A nanobody against a Mucilaginibacter glutamine cyclotransferase

The starting design was a 114-residue nanobody set against glutamine cyclotransferase from Mucilaginibacter, or possibly one domain of it, with all three CDR loops touching the target.

Target sequence: MSQMSYKVMMGNGTEQMIRFDPAEFKNLKVWNVSFDNGQKAMLYKLGNEWMQHNESELDSNSLLTIGKQIDHSLTEG

Starting nanobody: QVQLVESGGGLVQAEGSLRLSCLVSGDSFSFAILGWYRQAPGKQREFVARIVDGYGPRYADSVRGRFTISKDNSKKTLYLQMGSLQPEDTAVYYCRLQFSGDYWGQGTQVTVSS

This is the structural model for those sequences.
Amino acid sequence: MSQMSYKVMMGNGTEQMIRFDPAEFKNLKVWNVSFDNGQKAMLYKLGNEWMQHNESELDSNSLLTIGKQIDHSLTEG
Amino acid sequence: QVQLVESGGGLVQAEGSLRLSCLVSGDSFSFAILGWYRQAPGKQREFVARIVDGYGPRYADSVRGRFTISKDNSKKTLYLQMGSLQPEDTAVYYCRLQFSGDYWGQGTQVTVSS
């Protein structure tokens, strides 16, 4: 059975399919995000704010949209 | 390597109860997305319940109010308490762990007789 993919609208107006996976990086819980185009990002939550480990890879709008999708998927299922 | 072993399945009468367990080997249990899925004969595997730290538990509509997912981090064990069981709950139940990958157990059969 394959991992669930989610459709998100990126900051540049394009749609991407993402998968996300919890992991640990330097003793912190992180979310590894994989895109269908081969791109990857590592996200984490500080309080209620989503952050990315490598800020140069995602614009602010894409980061927020992806973070909201993770929250929605884990809250709503 | 992560291994998941389900137990606790069996034959139970309708309206009965059953508790499933999933023992997880590995160091990642506490941070993982942990879930139960089920597959009835001739049907696709379907979501049952999920637990992950930082979010409340989530249930499929068909089991909400009857099933309770929980975990014990010290025992690295995921549980599914199933109550008010109906024949439609008959399926093989699988536990799932998502942490740096996606891992499935071999499943445990639950059969609910009328």

Residues are numbered sequentially along each chain, not by an antibody scheme. CDR3 ran along the target's strand from Asp21 to Glu24, CDR1 met its Pro22, Glu24, Trp31 and Leu74, and CDR2 reached its Lys29 and the stretch from Asp71 to Gly77. All structures and binding effects here are computed, not measured, and may be mistaken. Each mutant was built on and compared with the best design so far, called the baseline.

R58K, in CDR2, left predicted binding unchanged. Arginine had lain against the target's Glu76 and Gly77 and hydrogen-bonded to the Glu76 backbone. Lysine kept the positive charge and the packing without that bond, which suggests the bond mattered little. The edit was not kept.

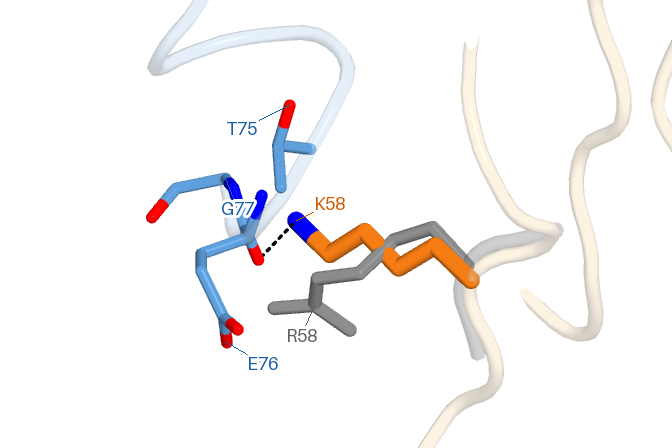
R58K near the target's Thr75, Glu76 and Gly77, with the old side chain in gray, the new one in orange and target residues in blue. In every panel, a dashed line is a polar contact in that particular model; the discussion ignores those that don't recur across predictions.

The CDR3 mutant R96Y/G101P performed about as well as the baseline in silico and was set aside. Arg96 had only grazed the target's Ser2 and Gln3, and Gly101 had made a backbone hydrogen bond to its Asp21; neither replacement held a contact. The binder's Ser100 lost its backbone bonds and Phe99 left Glu24, while Gln98 engaged the target's Phe20, Asp21 and Pro22. Gains and losses may have cancelled.

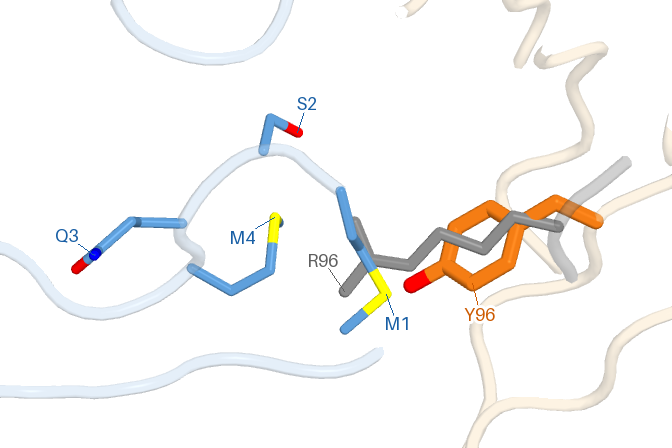
R96Y beside the target's Met1, Ser2, Gln3 and Met4.

With G101S in CDR3, predicted binding was again unchanged. The backbone bonds from binder positions 100 and 101 to the target's Asp21 both disappeared, apparently at little cost in this design. Glycine stayed.

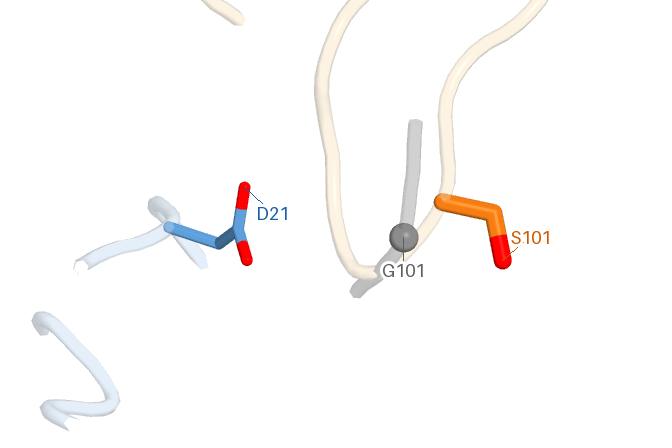
G101S and the target's Asp21.

D53E, in CDR2, made no appreciable difference to predicted binding and was dropped. Aspartate had a backbone hydrogen bond to the target's Lys29, which the longer glutamate merely brushed.

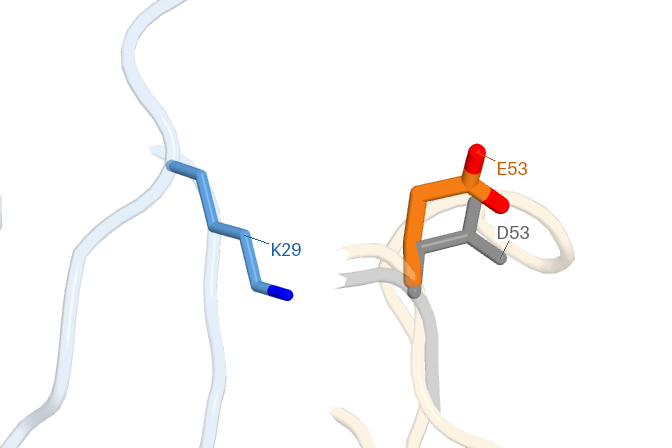
D53E and the target's Lys29.

The CDR3 edit D102I was predicted to strengthen binding and entered the baseline. Aspartate had hovered near the target's Met1, Ser2 and Gln3, whereas isoleucine settled against Gln3. The binder's Gln98 also gained hydrogen bonds to the Phe20 backbone and Asp21 and rested against Pro22, this time without Ser100 letting go. Replacing a poorly paired charge with a nonpolar side chain may have seated the whole loop better.

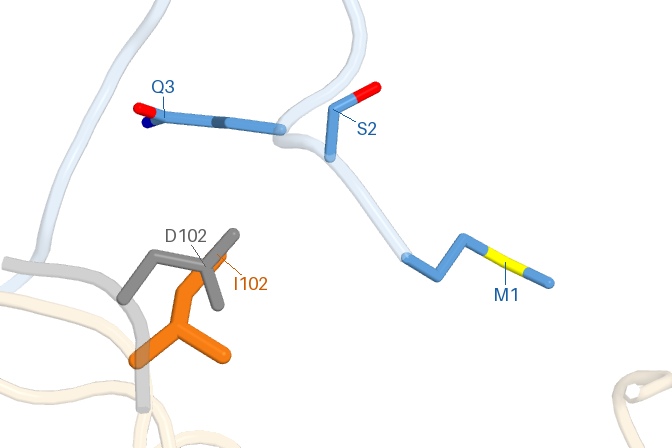
D102I beside the target's Met1, Ser2 and Gln3.

V52D/F99L, spanning CDR2 and CDR3, outperformed that baseline in silico, and both edits were carried forward. Position 52 traded valine's contact with the target's Leu74 for a salt bridge to its Lys29. Leu99 kept phenylalanine's contacts with Pro22 and Ala23 but released Glu24, which now hydrogen-bonded to the binder's Ser28. The binder's Phe31 also reached the target's Asn27 and Leu28. The charge pair was a plausible contributor, but neither edit was tested alone.

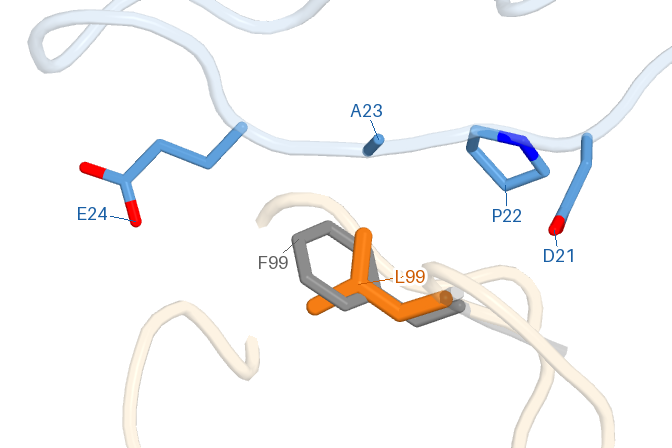
F99L along the target's Asp21, Pro22, Ala23 and Glu24.

Predicted binding was improved by R50D in CDR2, which joined the baseline. Arginine had lain against the target's Leu74 and hydrogen-bonded to the backbone of Ser73 and Leu74. Aspartate made no lasting contact, but the binder's Arg58 moved against Leu74. Removing a bulky positive neighbour may have freed Arg58 to settle there, so a residue with visible contacts need not be the best occupant of its position.

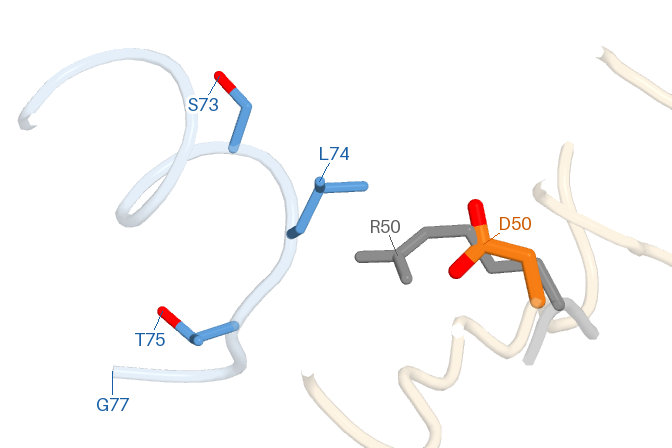
R50D near the target's Ser73, Leu74, Thr75 and Gly77.

F31H/Y55R, in CDR1 and CDR2, was predicted to bind far more weakly and was discarded. Phe31 had covered the target's Glu24, Asn27, Leu28 and Lys29, with a backbone bond to Lys29. Tyr55 had hydrogen-bonded to Asp71 and lain across Leu74 and Thr75. The mutant could not be placed reliably. More polar side chains may have suited these surfaces poorly, though the blame could not be divided.

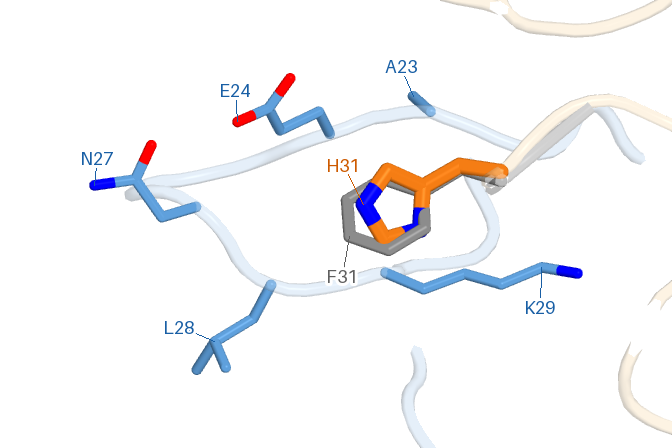
F31H laid onto the baseline pose, near the target's Glu24, Asn27, Leu28 and Lys29.

P57N, in CDR2, reduced predicted binding and was not retained. Proline had scarcely reached the target's Glu76, and asparagine held no contact. The binder's Arg58 lost Thr75 and its Arg45 lost Met1, although Arg64 gained a bond to the Gly77 backbone. Proline's rigid ring may have helped by shaping the loop.

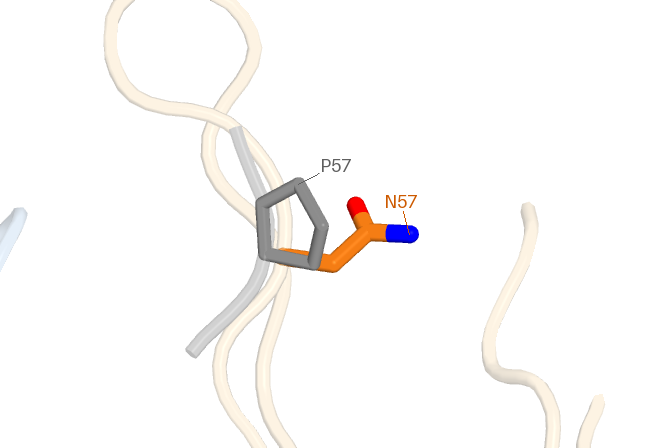
Close-up of P57N, with no target residue near enough to be drawn.

The CDR1 mutant I33L underperformed in silico, so isoleucine remained. It had touched the target's Pro22, Trp31 and Leu74 together, while leucine reached only Leu74; the binder's Arg45 also lost Met1. The two side chains are equal in size but branch differently, suggesting that this hydrophobic patch was sensitive to shape.

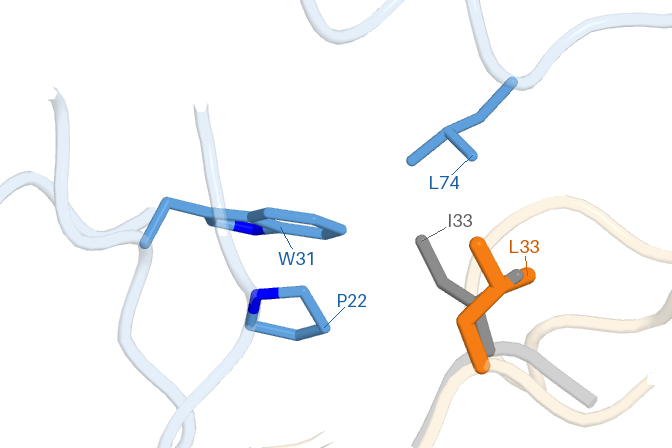
I33L among the target's Pro22, Trp31 and Leu74.

Predicted binding was much weaker for D52L/S100F, in CDR2 and CDR3, and the pair was rejected. The baseline had a salt bridge from Asp52 to the target's Lys29 and backbone bonds from Ser100 to its Asp21 and Pro22. No dependable pose emerged for the mutant. Leucine could not pair with lysine, and phenylalanine may have crowded the strand; either could have been responsible.

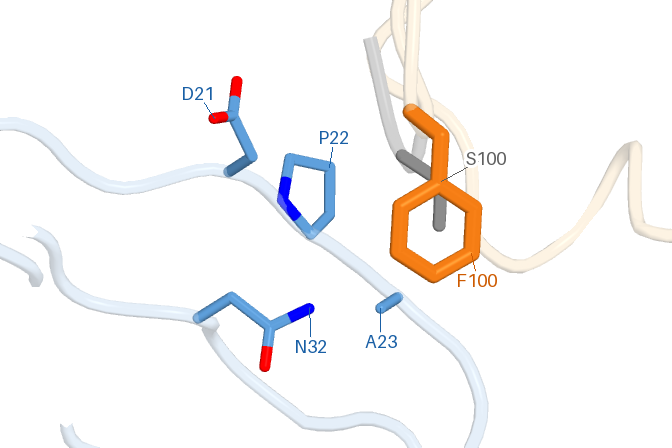
S100F near the target's Asp21, Pro22, Ala23 and Asn32.

Q98S, in CDR3, was predicted to weaken binding greatly and was not kept. Glutamine had hydrogen-bonded to the target's Phe20 backbone and Asp21 while resting against Pro22. With serine the complex had no trustworthy arrangement, probably because so short a side chain could not span those partners.

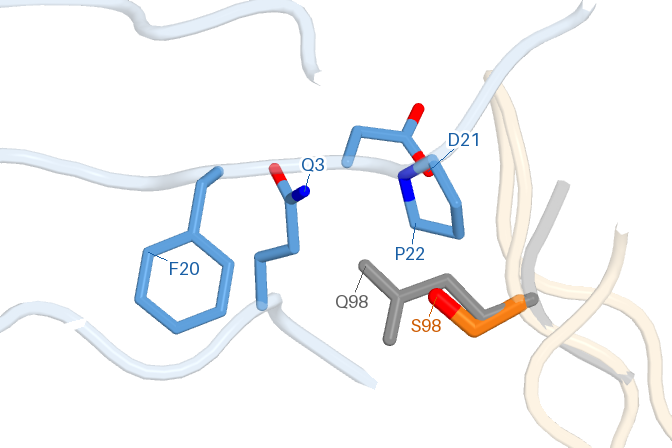
Q98S laid onto the baseline pose, near the target's Gln3, Phe20, Asp21 and Pro22.

The CDR2 edit R58D badly underperformed in silico and was discarded. Arg58 by then hydrogen-bonded to the target's Ser73 backbone and stretched along Leu74, Thr75 and Glu76. Aspartate, which gave no reliable pose, lacked that reach and would bring negative charge near Glu76. Together with the earlier tolerance of lysine, this suggested a preference for a long, positive side chain.

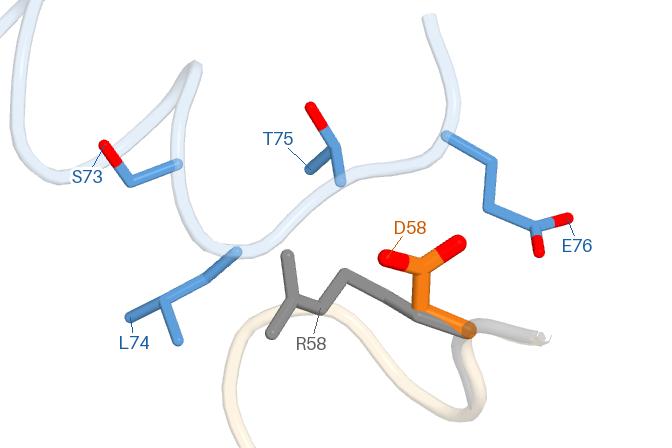
R58D laid onto the baseline pose, beside the target's Ser73, Leu74, Thr75 and Glu76.

Y55D, also in CDR2, sharply reduced predicted binding, and tyrosine stayed. Its hydroxyl had bonded to the target's Asp71 and its ring had covered Leu74 and Thr75. The mutant's placement was uncertain. Aspartate might repel Asp71, but the arginine-bearing pair had also fared poorly, so loss of the ring was a plausible common cause.

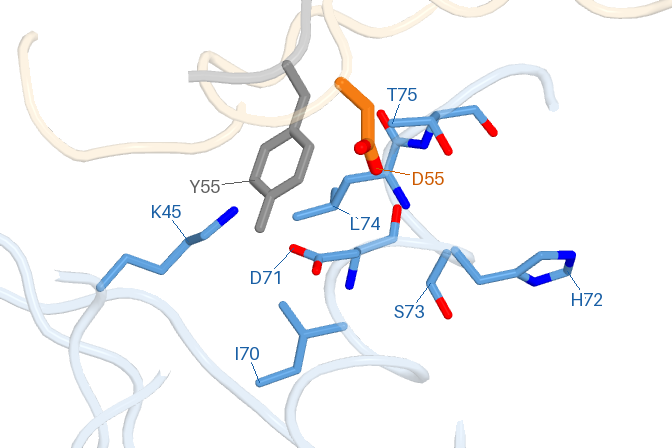
Y55D laid onto the baseline pose, near the target's Lys45, Asp71, Leu74 and Thr75.

I33Y/G56S, in CDR1 and CDR2, was predicted to bind much more weakly and was dropped. Ile33 had fitted among the target's Pro22, Trp31 and Leu74, whereas Gly56 had no persistent contact. No convincing pose was found. Tyrosine may have been too large for the patch, or serine may have restricted the CDR2 backbone.

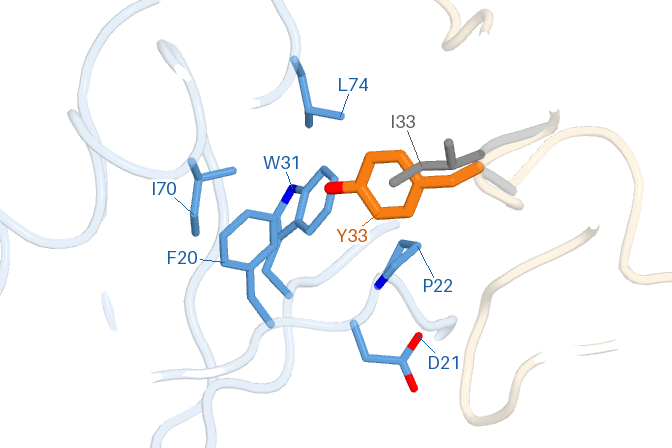
I33Y laid onto the baseline pose, near the target's Pro22, Trp31, Ile70 and Leu74.

For D52N in CDR2, predicted binding was far weaker, so aspartate was retained. Asparagine has nearly the same shape but no charge for the salt bridge to the target's Lys29, and the mutant could not be docked with confidence. The charge therefore seemed important in this baseline, although earlier designs had held a pose with valine there.

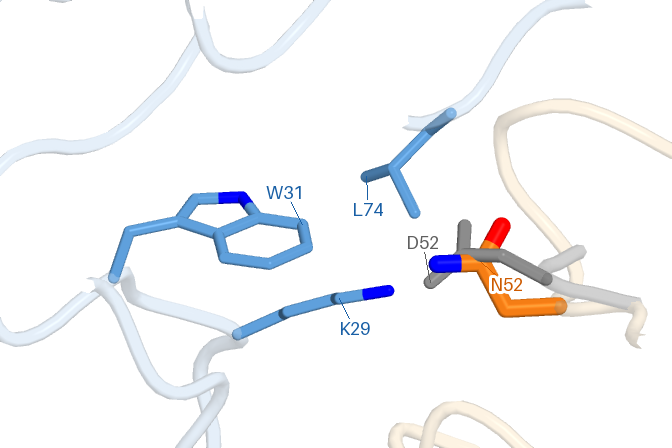
D52N laid onto the baseline pose, near the target's Lys29, Trp31 and Leu74.

S100D, in CDR3, was predicted to weaken binding severely and was rejected. Serine's backbone had bonded to the target's Asp21 and Pro22, and the mutant had no credible pose. So close an approach may leave room only for a small side chain, as the phenylalanine pair also hinted, and aspartate would add repulsion from Asp21.

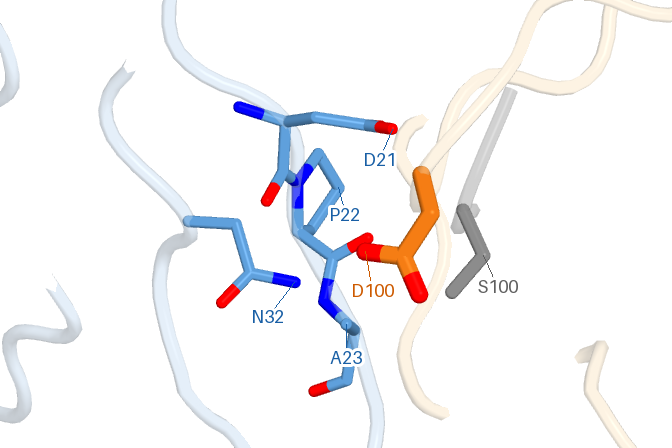
S100D laid onto the baseline pose, near the target's Asp21, Pro22, Ala23 and Asn32.

The CDR3 mutant Q98L underperformed by a wide margin in silico and was not adopted. Glutamine's hydrogen bonds to the target's Phe20 and Asp21 vanished, and the nanobody took a different pose, with leucine against Glu24, Asn27, Leu28 and Lys29. Serine had been polar but short, and leucine was larger but nonpolar, so the position appeared to need both reach and hydrogen bonding.

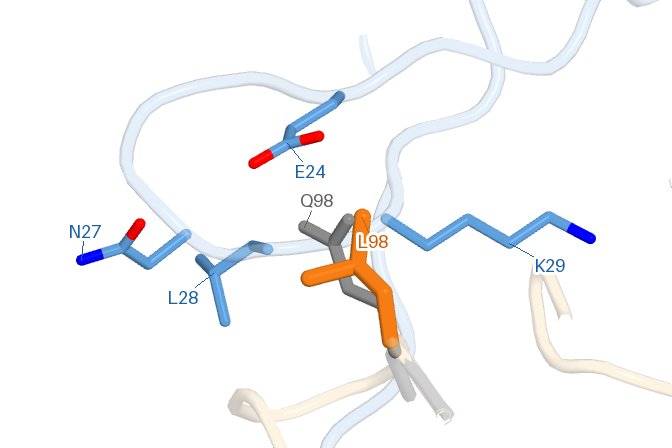
Q98L near the target's Glu24, Asn27, Leu28 and Lys29, with the old binder laid onto the new pose.

The best design overall carried R50D/V52D/F99L/D102I. Its predicted binding was much stronger than that of the starting design, and its modelled interface was moderately confident.

Final nanobody: QVQLVESGGGLVQAEGSLRLSCLVSGDSFSFAILGWYRQAPGKQREFVADIDDGYGPRYADSVRGRFTISKDNSKKTLYLQMGSLQPEDTAVYYCRLQLSGIYWGQGTQVTVSS

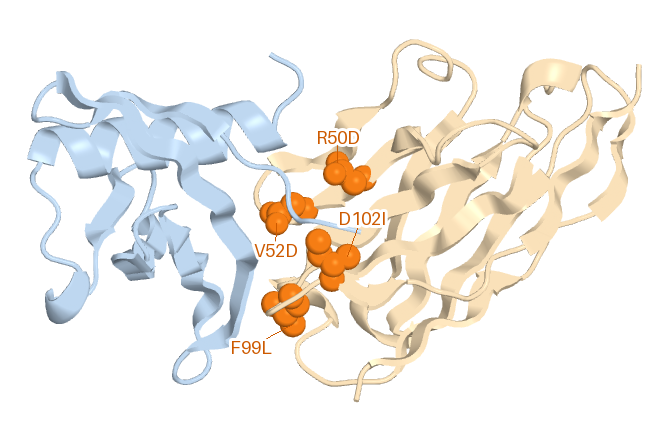
The whole final complex, with the target in pale blue, the binder in pale orange and side chains that differ from the start as orange spheres.

Against this target, the predictions favored a CDR3 lying close to the target's Phe20 to Ala23, with a long polar side chain at binder position 98 (Gln), a small neutral one at 100 (Ser) and nonpolar ones at 99 and 102 (Leu and Ile). In CDR1 they favored isoleucine at 33 for the target's Pro22, Trp31 and Leu74 patch and, less certainly, phenylalanine at 31. In CDR2 they favored a negative charge at 52 facing the target's Lys29, tyrosine at 55 facing its Asp71, proline at 57 and a long positive side chain at 58, with aspartate preferred to arginine at 50. They disfavored acidic side chains at 55, 58 and 100, each near an acidic target residue, as well as neutralizing Asp52, reshaping Ile33, or making Gln98 shorter or nonpolar.